Interviewer: What is the target?

Designer: It is an OmpA-like domain-containing protein from Acetobacter, possibly just one domain of it. The site combines a helix face with a neighboring strand whose backbone is available for pairing.

Interviewer: The target sequence is MAFHFVPQSDQLSSGQEGELDKIVRKRPNGPLVIRGFGDAASLSAQDQSDAVRLGLLRAKRLASELSKRGVPAPTITVRSDAFGTGAKVIVP

The starting design, a 91-residue minibinder, is MEEMLRKMRELAEWIAEDLGIEYVRTERVVEETDEKGRLVRFLIAEIRPKNGKPVPFSPLPEEDGPSVEIRYSPDGSNVGVRIVHRKVIEN

Structure prediction before any mutation:
């Protein structure tokens, strides 16, 4: 399930609360995987590093939103990738 | 390569502070040939709590660039962080 953010930010775009609720209702009591993507613009070491940090912040934002809804933090795997945008929540 | 390793170390420290752990860190370089005969280099840094057991991670990424995985052991008692930078060296 894909999620959208304000460009270059870890702020979720509005109107996605229903998708978070669907994940909570439908998840098994097993693990979730969250992949955050960092909007990398170039192959330079600095841009890739900044992007991986952004992807991680995006994944952690979604992890926080799921934890508020009762998902235990140890069941969440967080991943970050520099290239791409937004984030995805994966129910294995 | 040296600049990317420095960035990976900075990232590891930032993550460790966020997790609030005293940690051990390992670094290694793995070189492989992909299905197309291209040389691929992985720079790998792994972090776990001091006295923590290693956590199994997903297979190494198939896409170039940096990635991070933060994962707990199944019982939640251990956490692991893996930072990987994949780069094709020959095209």

How do they meet?

Designer: The binder's first helix lies along the target's helix, from Ala45 to Lys60, while its third strand pairs with the target's Val78 and Ser80. These structures are computed rather than measured, so every effect on binding is a prediction. Each variant is built on the best design so far, the incumbent, and compared with it.

Interviewer: Take p.Leu11Tyr with p.Tyr72Leu. The binder's Leu11 rests against the target's Arg53, and its Tyr72 against the target's Pro74. Is this a worse binder?

Designer: Yes, it is predicted to bind far worse. Tyr11 hydrogen-bonds to the target's Ser49, which the binder's Lys7 stops packing against, and Leu72 touches the target's Ala73 and Pro74. Crowding at 11 or losing the ring at 72 could be responsible.

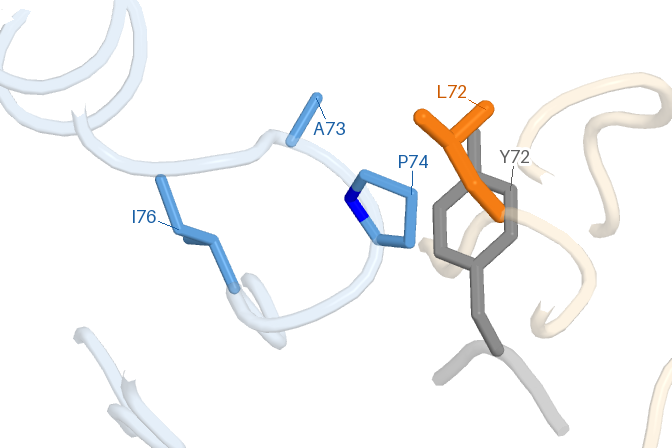
The p.Tyr72Leu substitution beside Ala73, Pro74 and Ile76, with the old side chain gray, the new one orange and target residues blue. Here and below, any dashes link polar atoms that lie close in one sampled model; the text follows the consensus of the predictions, so the two can differ.

Interviewer: The binder's Trp14 covers the target's Arg53, Leu56 and Leu57. What does p.Trp14Thr do to affinity?

Designer: It leaves predicted affinity about the same, so the incumbent stays. Threonine only grazes Arg53, and the binder's Glu69 stops packing on the target's Arg79. Those contacts apparently contribute less than their extent suggests.

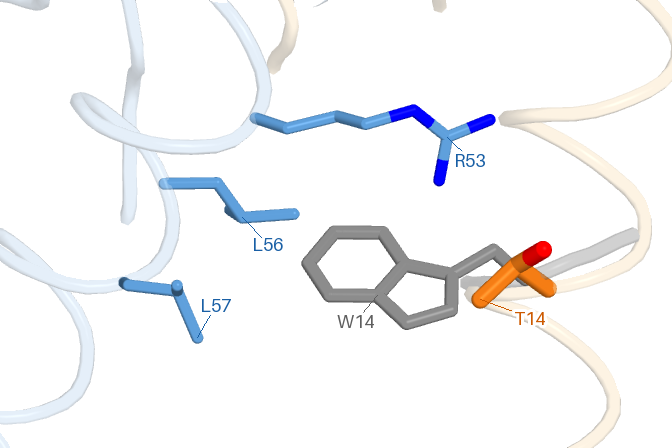
The p.Trp14Thr substitution with the target's Arg53, Leu56 and Leu57.

Interviewer: The binder's Val68 touches the target's Val52 and pairs with its Ser80 backbone. Tell me plainly whether p.Val68Asn helps or harms, together with p.Tyr72Phe at the Pro74 contact.

Designer: The pair harms predicted binding greatly, and the model cannot place the binder reliably. I suspect asparagine, which is polar and favors strands less than valine does, but the lost tyrosine hydroxyl isn't tested separately.

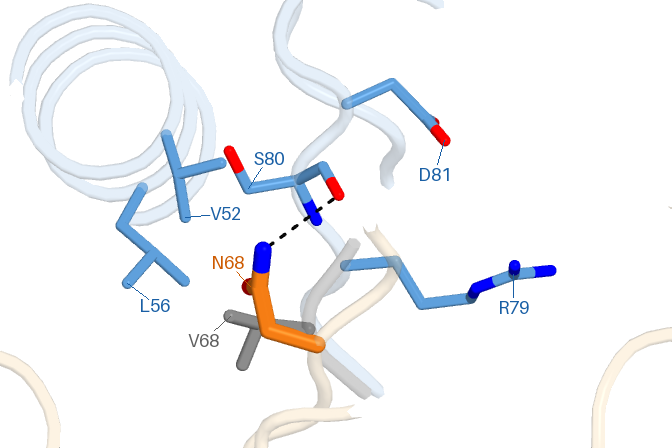
The p.Val68Asn substitution with the target's Val52, Leu56 and Ser80.

Interviewer: Would p.Trp14Tyr with p.Glu69Gln mature affinity? The tryptophan lies on the target's helix, and the glutamate against the target's Thr77 and Arg79.

Designer: No, predicted affinity erodes. Tyr14 keeps only Arg53, and Gln69 only Thr77. Since threonine is tolerated at 14, removing a negative charge near Arg79 is a plausible cause, though unproven.

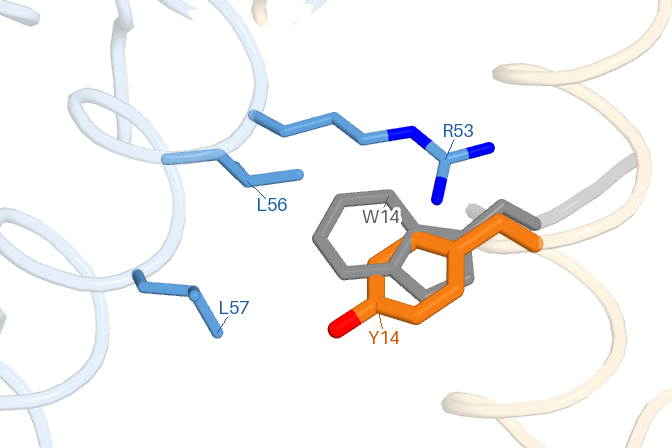
The p.Trp14Tyr substitution with the target's Arg53, Leu56 and Leu57.

Interviewer: Next to Glu69, the binder's Ile70 touches the target's Leu56 and pairs with its Val78 backbone. Should I prioritize p.Glu69Pro with p.Ile70Glu?

Designer: No, predicted binding falls steeply. The binder docks differently, with Pro69 on the target's Phe83 and Glu70 just brushing its Leu43. Proline lacks the backbone hydrogen a regular strand uses, and glutamate puts charge in a greasy spot. Either could undo the pairing.

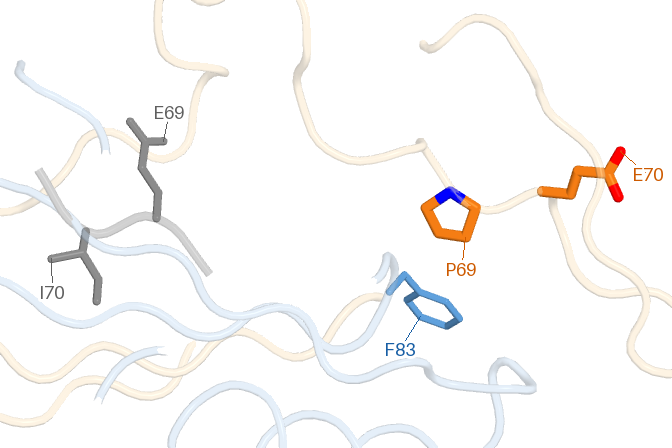
The p.Glu69Pro and p.Ile70Glu substitutions near the target's Phe83, with the earlier binder superimposed on the variant.

Interviewer: The binder's Glu10 only skims the target's Arg53. Would p.Glu10Ile compromise the hold?

Designer: Unlikely; the modelled hold stays about the same. Isoleucine makes no lasting contact, so this position seems peripheral.

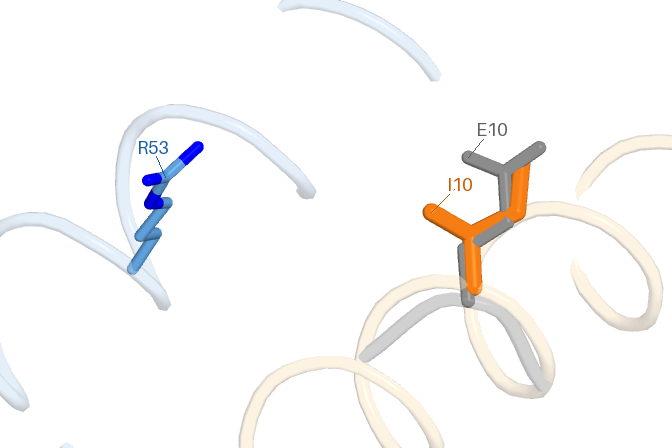
The p.Glu10Ile substitution with the target's Arg53.

Interviewer: The binder's His85, on its fourth strand, lightly touches the target's Gln48. Is it a worse binder after p.His85Gln?

Designer: No, it is expected to bind about the same. Glutamine makes the same glancing contact, probably too marginal to matter.

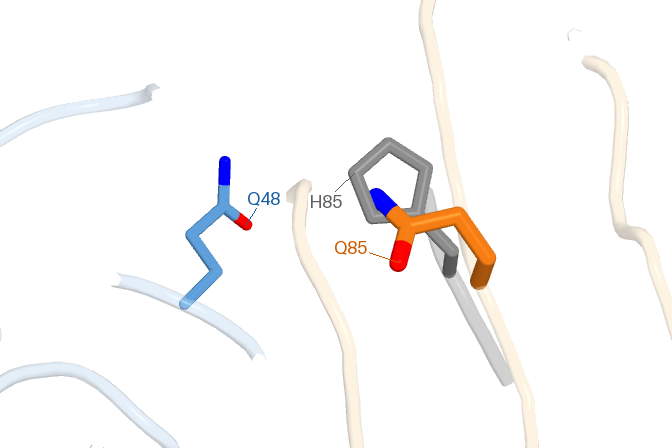
The p.His85Gln substitution with the target's Gln48.

Interviewer: The binder's Lys7 hydrogen-bonds to the target's Gln46 and packs there and on Ser49. Its Ser67 grazes the target's Val52, Ser80 and Asp81. What does p.Lys7Tyr with p.Ser67Gln do to affinity?

Designer: Predicted affinity hardly moves, and neither substitution is kept. Tyr7 reproduces the lysine's contacts, and Gln67 gains a hydrogen bond to Asp81. That bond may be worth little here, or the substitutions may offset each other.

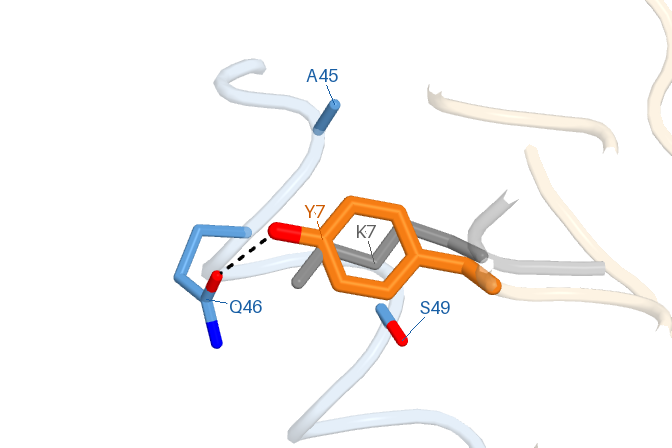
The p.Lys7Tyr substitution with the target's Ala45, Gln46 and Ser49.

Interviewer: Does p.Ser67His alone, replacing that same lightly engaged serine, help or harm?

Designer: It helps predicted binding, and this variant becomes the incumbent. His67 hydrogen-bonds to the target's Asp81, while the binder's Trp14 comes off the target's Leu56. Histidine reaches farther than serine and is less floppy than glutamine, which may make the bond more rewarding.

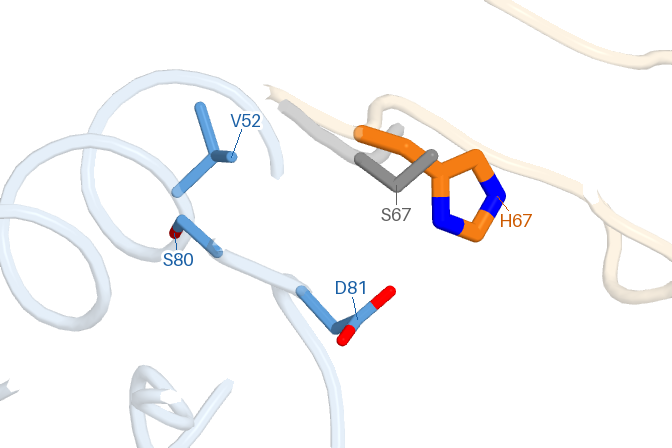
The p.Ser67His substitution with the target's Val52, Ser80 and Asp81.

Interviewer: In this incumbent, Lys7 still bonds to the target's Gln46, and Val68 touches the target's Leu56 while pairing with Ser80. Is p.Lys7Val with p.Val68Phe affinity-maturing?

Designer: No, predicted affinity erodes badly, and no dependable docking emerges. Valine's side chain cannot hydrogen-bond to Gln46, and phenylalanine may be too bulky at 68. Their effects can't be separated.

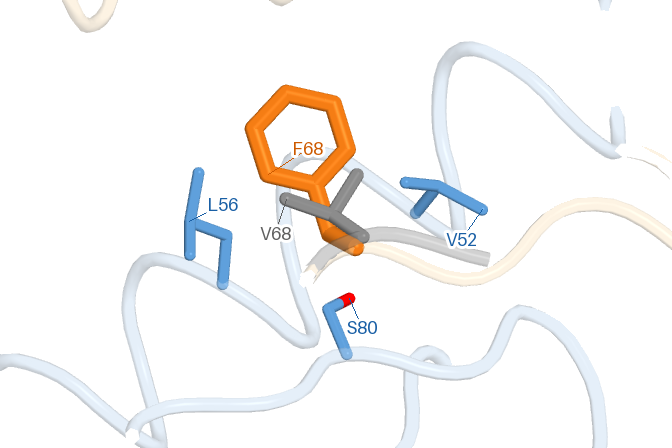
The p.Val68Phe substitution with the target's Val52, Leu56 and Ser80.

Interviewer: Should I prioritize p.Glu10Asp with p.Leu11Phe? Both original residues meet the target's Arg53, the glutamate only faintly.

Designer: No, predicted binding falls. Asp10 has no stable contact, yet Phe11 spreads across the target's Val52, Arg53 and Leu56, and the binder's Trp14 regains Leu56. The contacts don't explain the decline. The ring might strain the packing, or aspartate might weaken the helix.

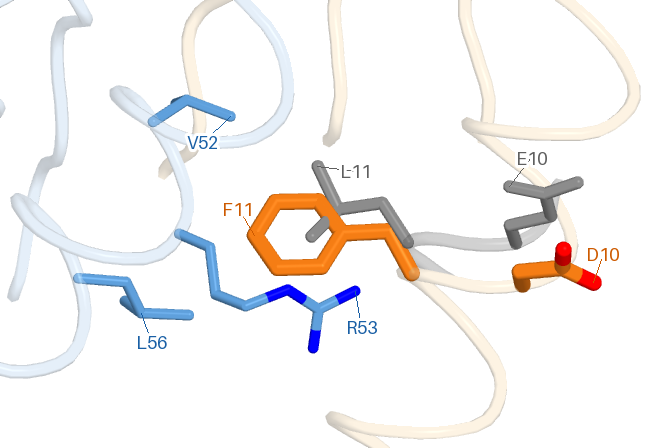
The p.Leu11Phe and p.Glu10Asp substitutions with the target's Val52, Arg53 and Leu56.

Interviewer: Would p.Val68Ser with p.Tyr72Ile compromise the hold? The valine sits against the target's Leu56, and the tyrosine against its Pro74.

Designer: Yes, severely, in the prediction. Ser68 keeps the backbone pairing and adds a hydrogen bond to the target's Ser80, but loses Leu56. Ile72 touches the target's Ala73 and Pro74, and the binder's Leu11 picks up the target's Val52. These gains apparently can't replace the valine's packing, the aromatic ring, or both.

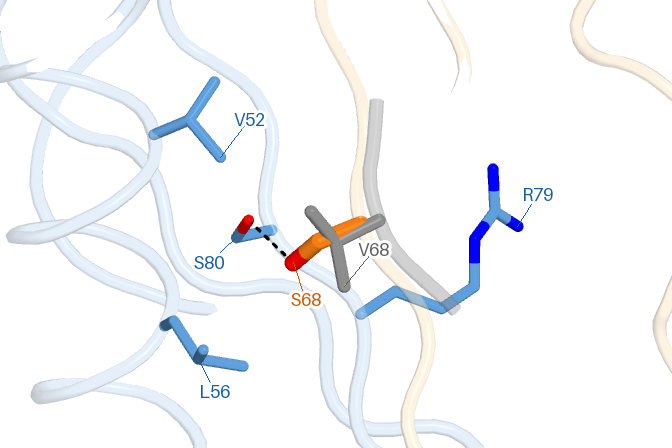
The p.Val68Ser substitution with the target's Val52, Leu56 and Ser80.

Interviewer: The binder's His67 bonds to the target's Asp81, and its loop residue Gly76 brushes the target's Pro74. Is it a worse binder after p.His67Val with p.Gly76Val?

Designer: Yes, far worse by prediction. The binder settles in another arrangement, where Val67 has no persistent contact and Val76 skims the target's Leu43. Losing the Asp81 bond may contribute, as may restricting a loop that needs glycine's flexibility.

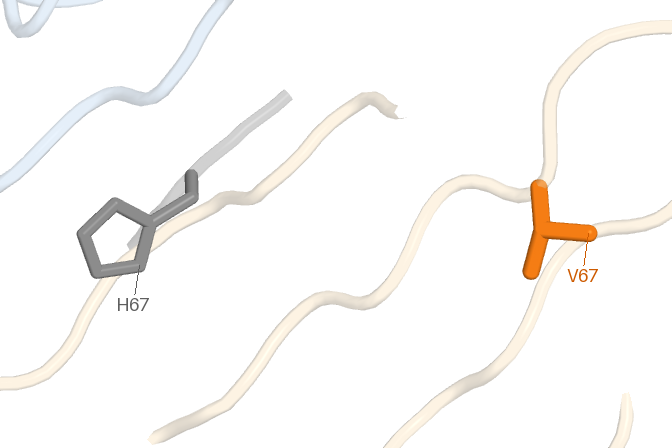
The p.His67Val substitution, with the earlier binder superimposed on the variant and no target residue near enough to draw.

Interviewer: The binder's Pro49, in its second strand, has no regular contact with the target. What does p.Pro49Lys do to affinity?

Designer: It reduces predicted affinity. Lysine doesn't engage the target either, and the binder's Trp14 regains the target's Leu56, so contacts offer no explanation. Perhaps proline helps hold the binder's shape.

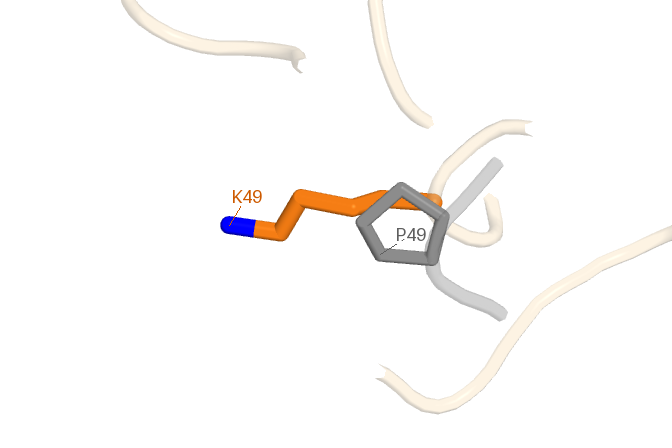
The p.Pro49Lys substitution, with no target residue near enough to draw.

Interviewer: The binder's Pro66 rests on the target's Gln48, Val52 and Ala82, and its Tyr72 on the target's Pro74. Does p.Pro66Leu with p.Tyr72Trp help or harm?

Designer: It helps predicted binding greatly, and both substitutions join His67 in the new incumbent. Leu66 packs against the target's Gln48, Ser49 and Val52, and its backbone hydrogen-bonds to Gln48 and to the backbone of Ala82. Trp72 stays on Pro74. Elsewhere, the binder's Leu11 gains the target's Val52, Trp14 regains Leu56 as Ile70 loses it, and Ser58 bonds to the target's Arg79.

Replacing proline frees a backbone NH, which probably extends the strand pairing, while tryptophan offers Pro74 a broader ring. Neither can be credited alone.

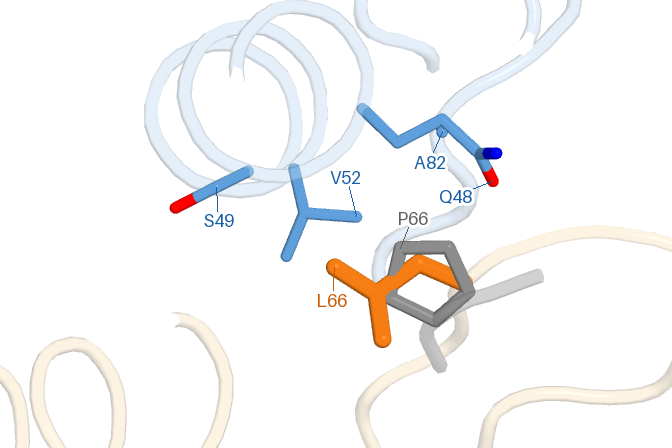
The p.Pro66Leu substitution with the target's Gln48, Ser49, Val52 and Ala82.

Interviewer: The binder's Glu3 lies against the target's Ala45. Would p.Glu3Gln mature affinity?

Designer: No, predicted affinity stays flat and the incumbent stands. Glutamine makes the same contact, so charge seems unimportant here. The binder's Ser58 loses its bond to the target's Arg79 without evident cost.

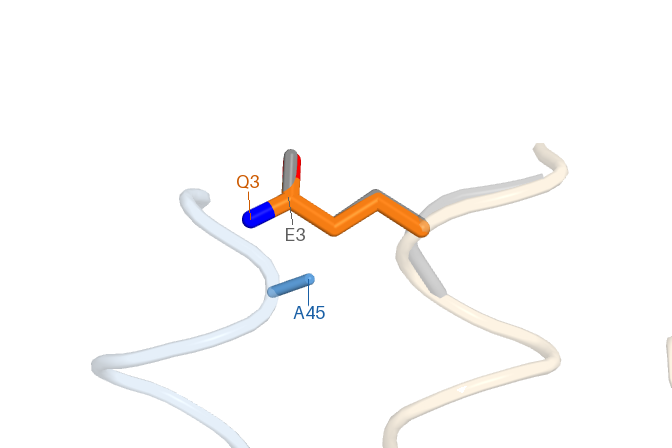
The p.Glu3Gln substitution with the target's Ala45.

Interviewer: The binder's Val68 now touches both Val52 and Leu56 of the target, and still pairs with Ser80. Should I prioritize p.Val68Glu?

Designer: No, predicted binding drops sharply. Glutamate keeps the backbone pairing and Leu56 but loses Val52, and probably pays for burying a charge. This lone substitution shows that the side chain matters even when pairing survives. Along with the paired changes to asparagine, serine and phenylalanine, it suggests a need for something compact and nonpolar.

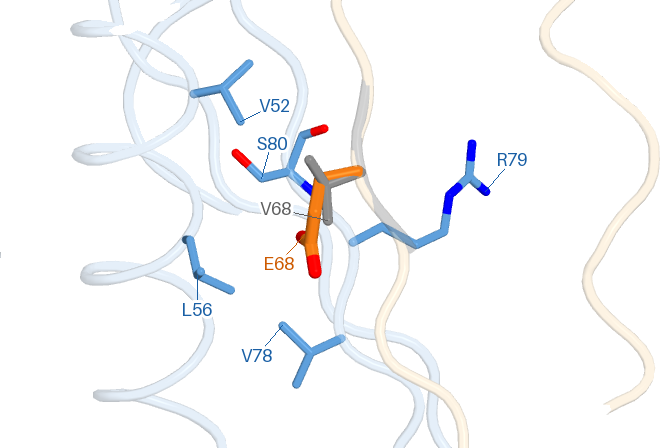
The p.Val68Glu substitution with the target's Val52, Leu56 and Ser80.

Interviewer: Which design is best overall?

Designer: The one carrying p.Pro66Leu, p.Ser67His and p.Tyr72Trp. It is predicted to bind far better than the start, with a confidently modelled interface.

Its sequence is MEEMLRKMRELAEWIAEDLGIEYVRTERVVEETDEKGRLVRFLIAEIRPKNGKPVPFSPLPEEDGLHVEIRWSPDGSNVGVRIVHRKVIEN

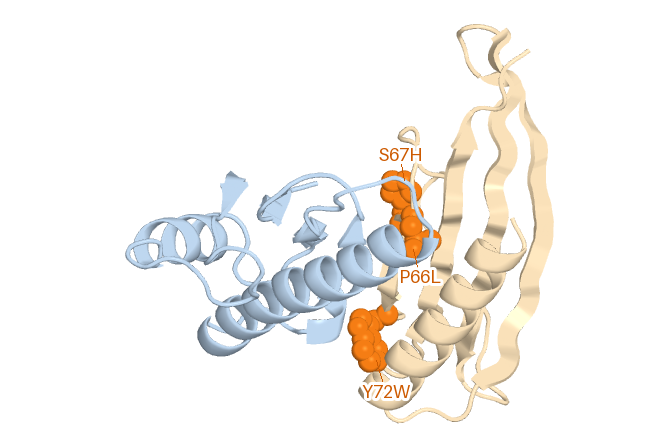
The final complex, with the target pale blue, the binder pale orange and side chains that differ from the start as orange spheres.

Interviewer: What does this target want from a binder?

Designer: The predictions favor a binder strand paired with the target's Val78, Ser80 and Ala82. Along it, they favor leucine at 66, histidine at 67 facing the target's Asp81, valine at 68 against its Val52 and Leu56, and tryptophan at 72 on its Pro74, though the gains at 66 and 72 are seen only together. Keeping the binder's Glu69 and Ile70 looks prudent.

The binder's helix supplies a hydrogen-bonding side chain at 7 for the target's Gln46, Leu11 and Ile15 for its nonpolar patch, and Asp18 for a salt bridge with its Lys60. Binder positions 3, 10, 14 and 85 each tolerate a substitution.

The predictions argue against charge at 68 and against replacing the binder's Pro49 with lysine. Less certainly, since these come from paired substitutions, avoid polar or bulky residues at 68, proline or new charge at 69 and 70, aromatics at 11 and aliphatic residues at 72.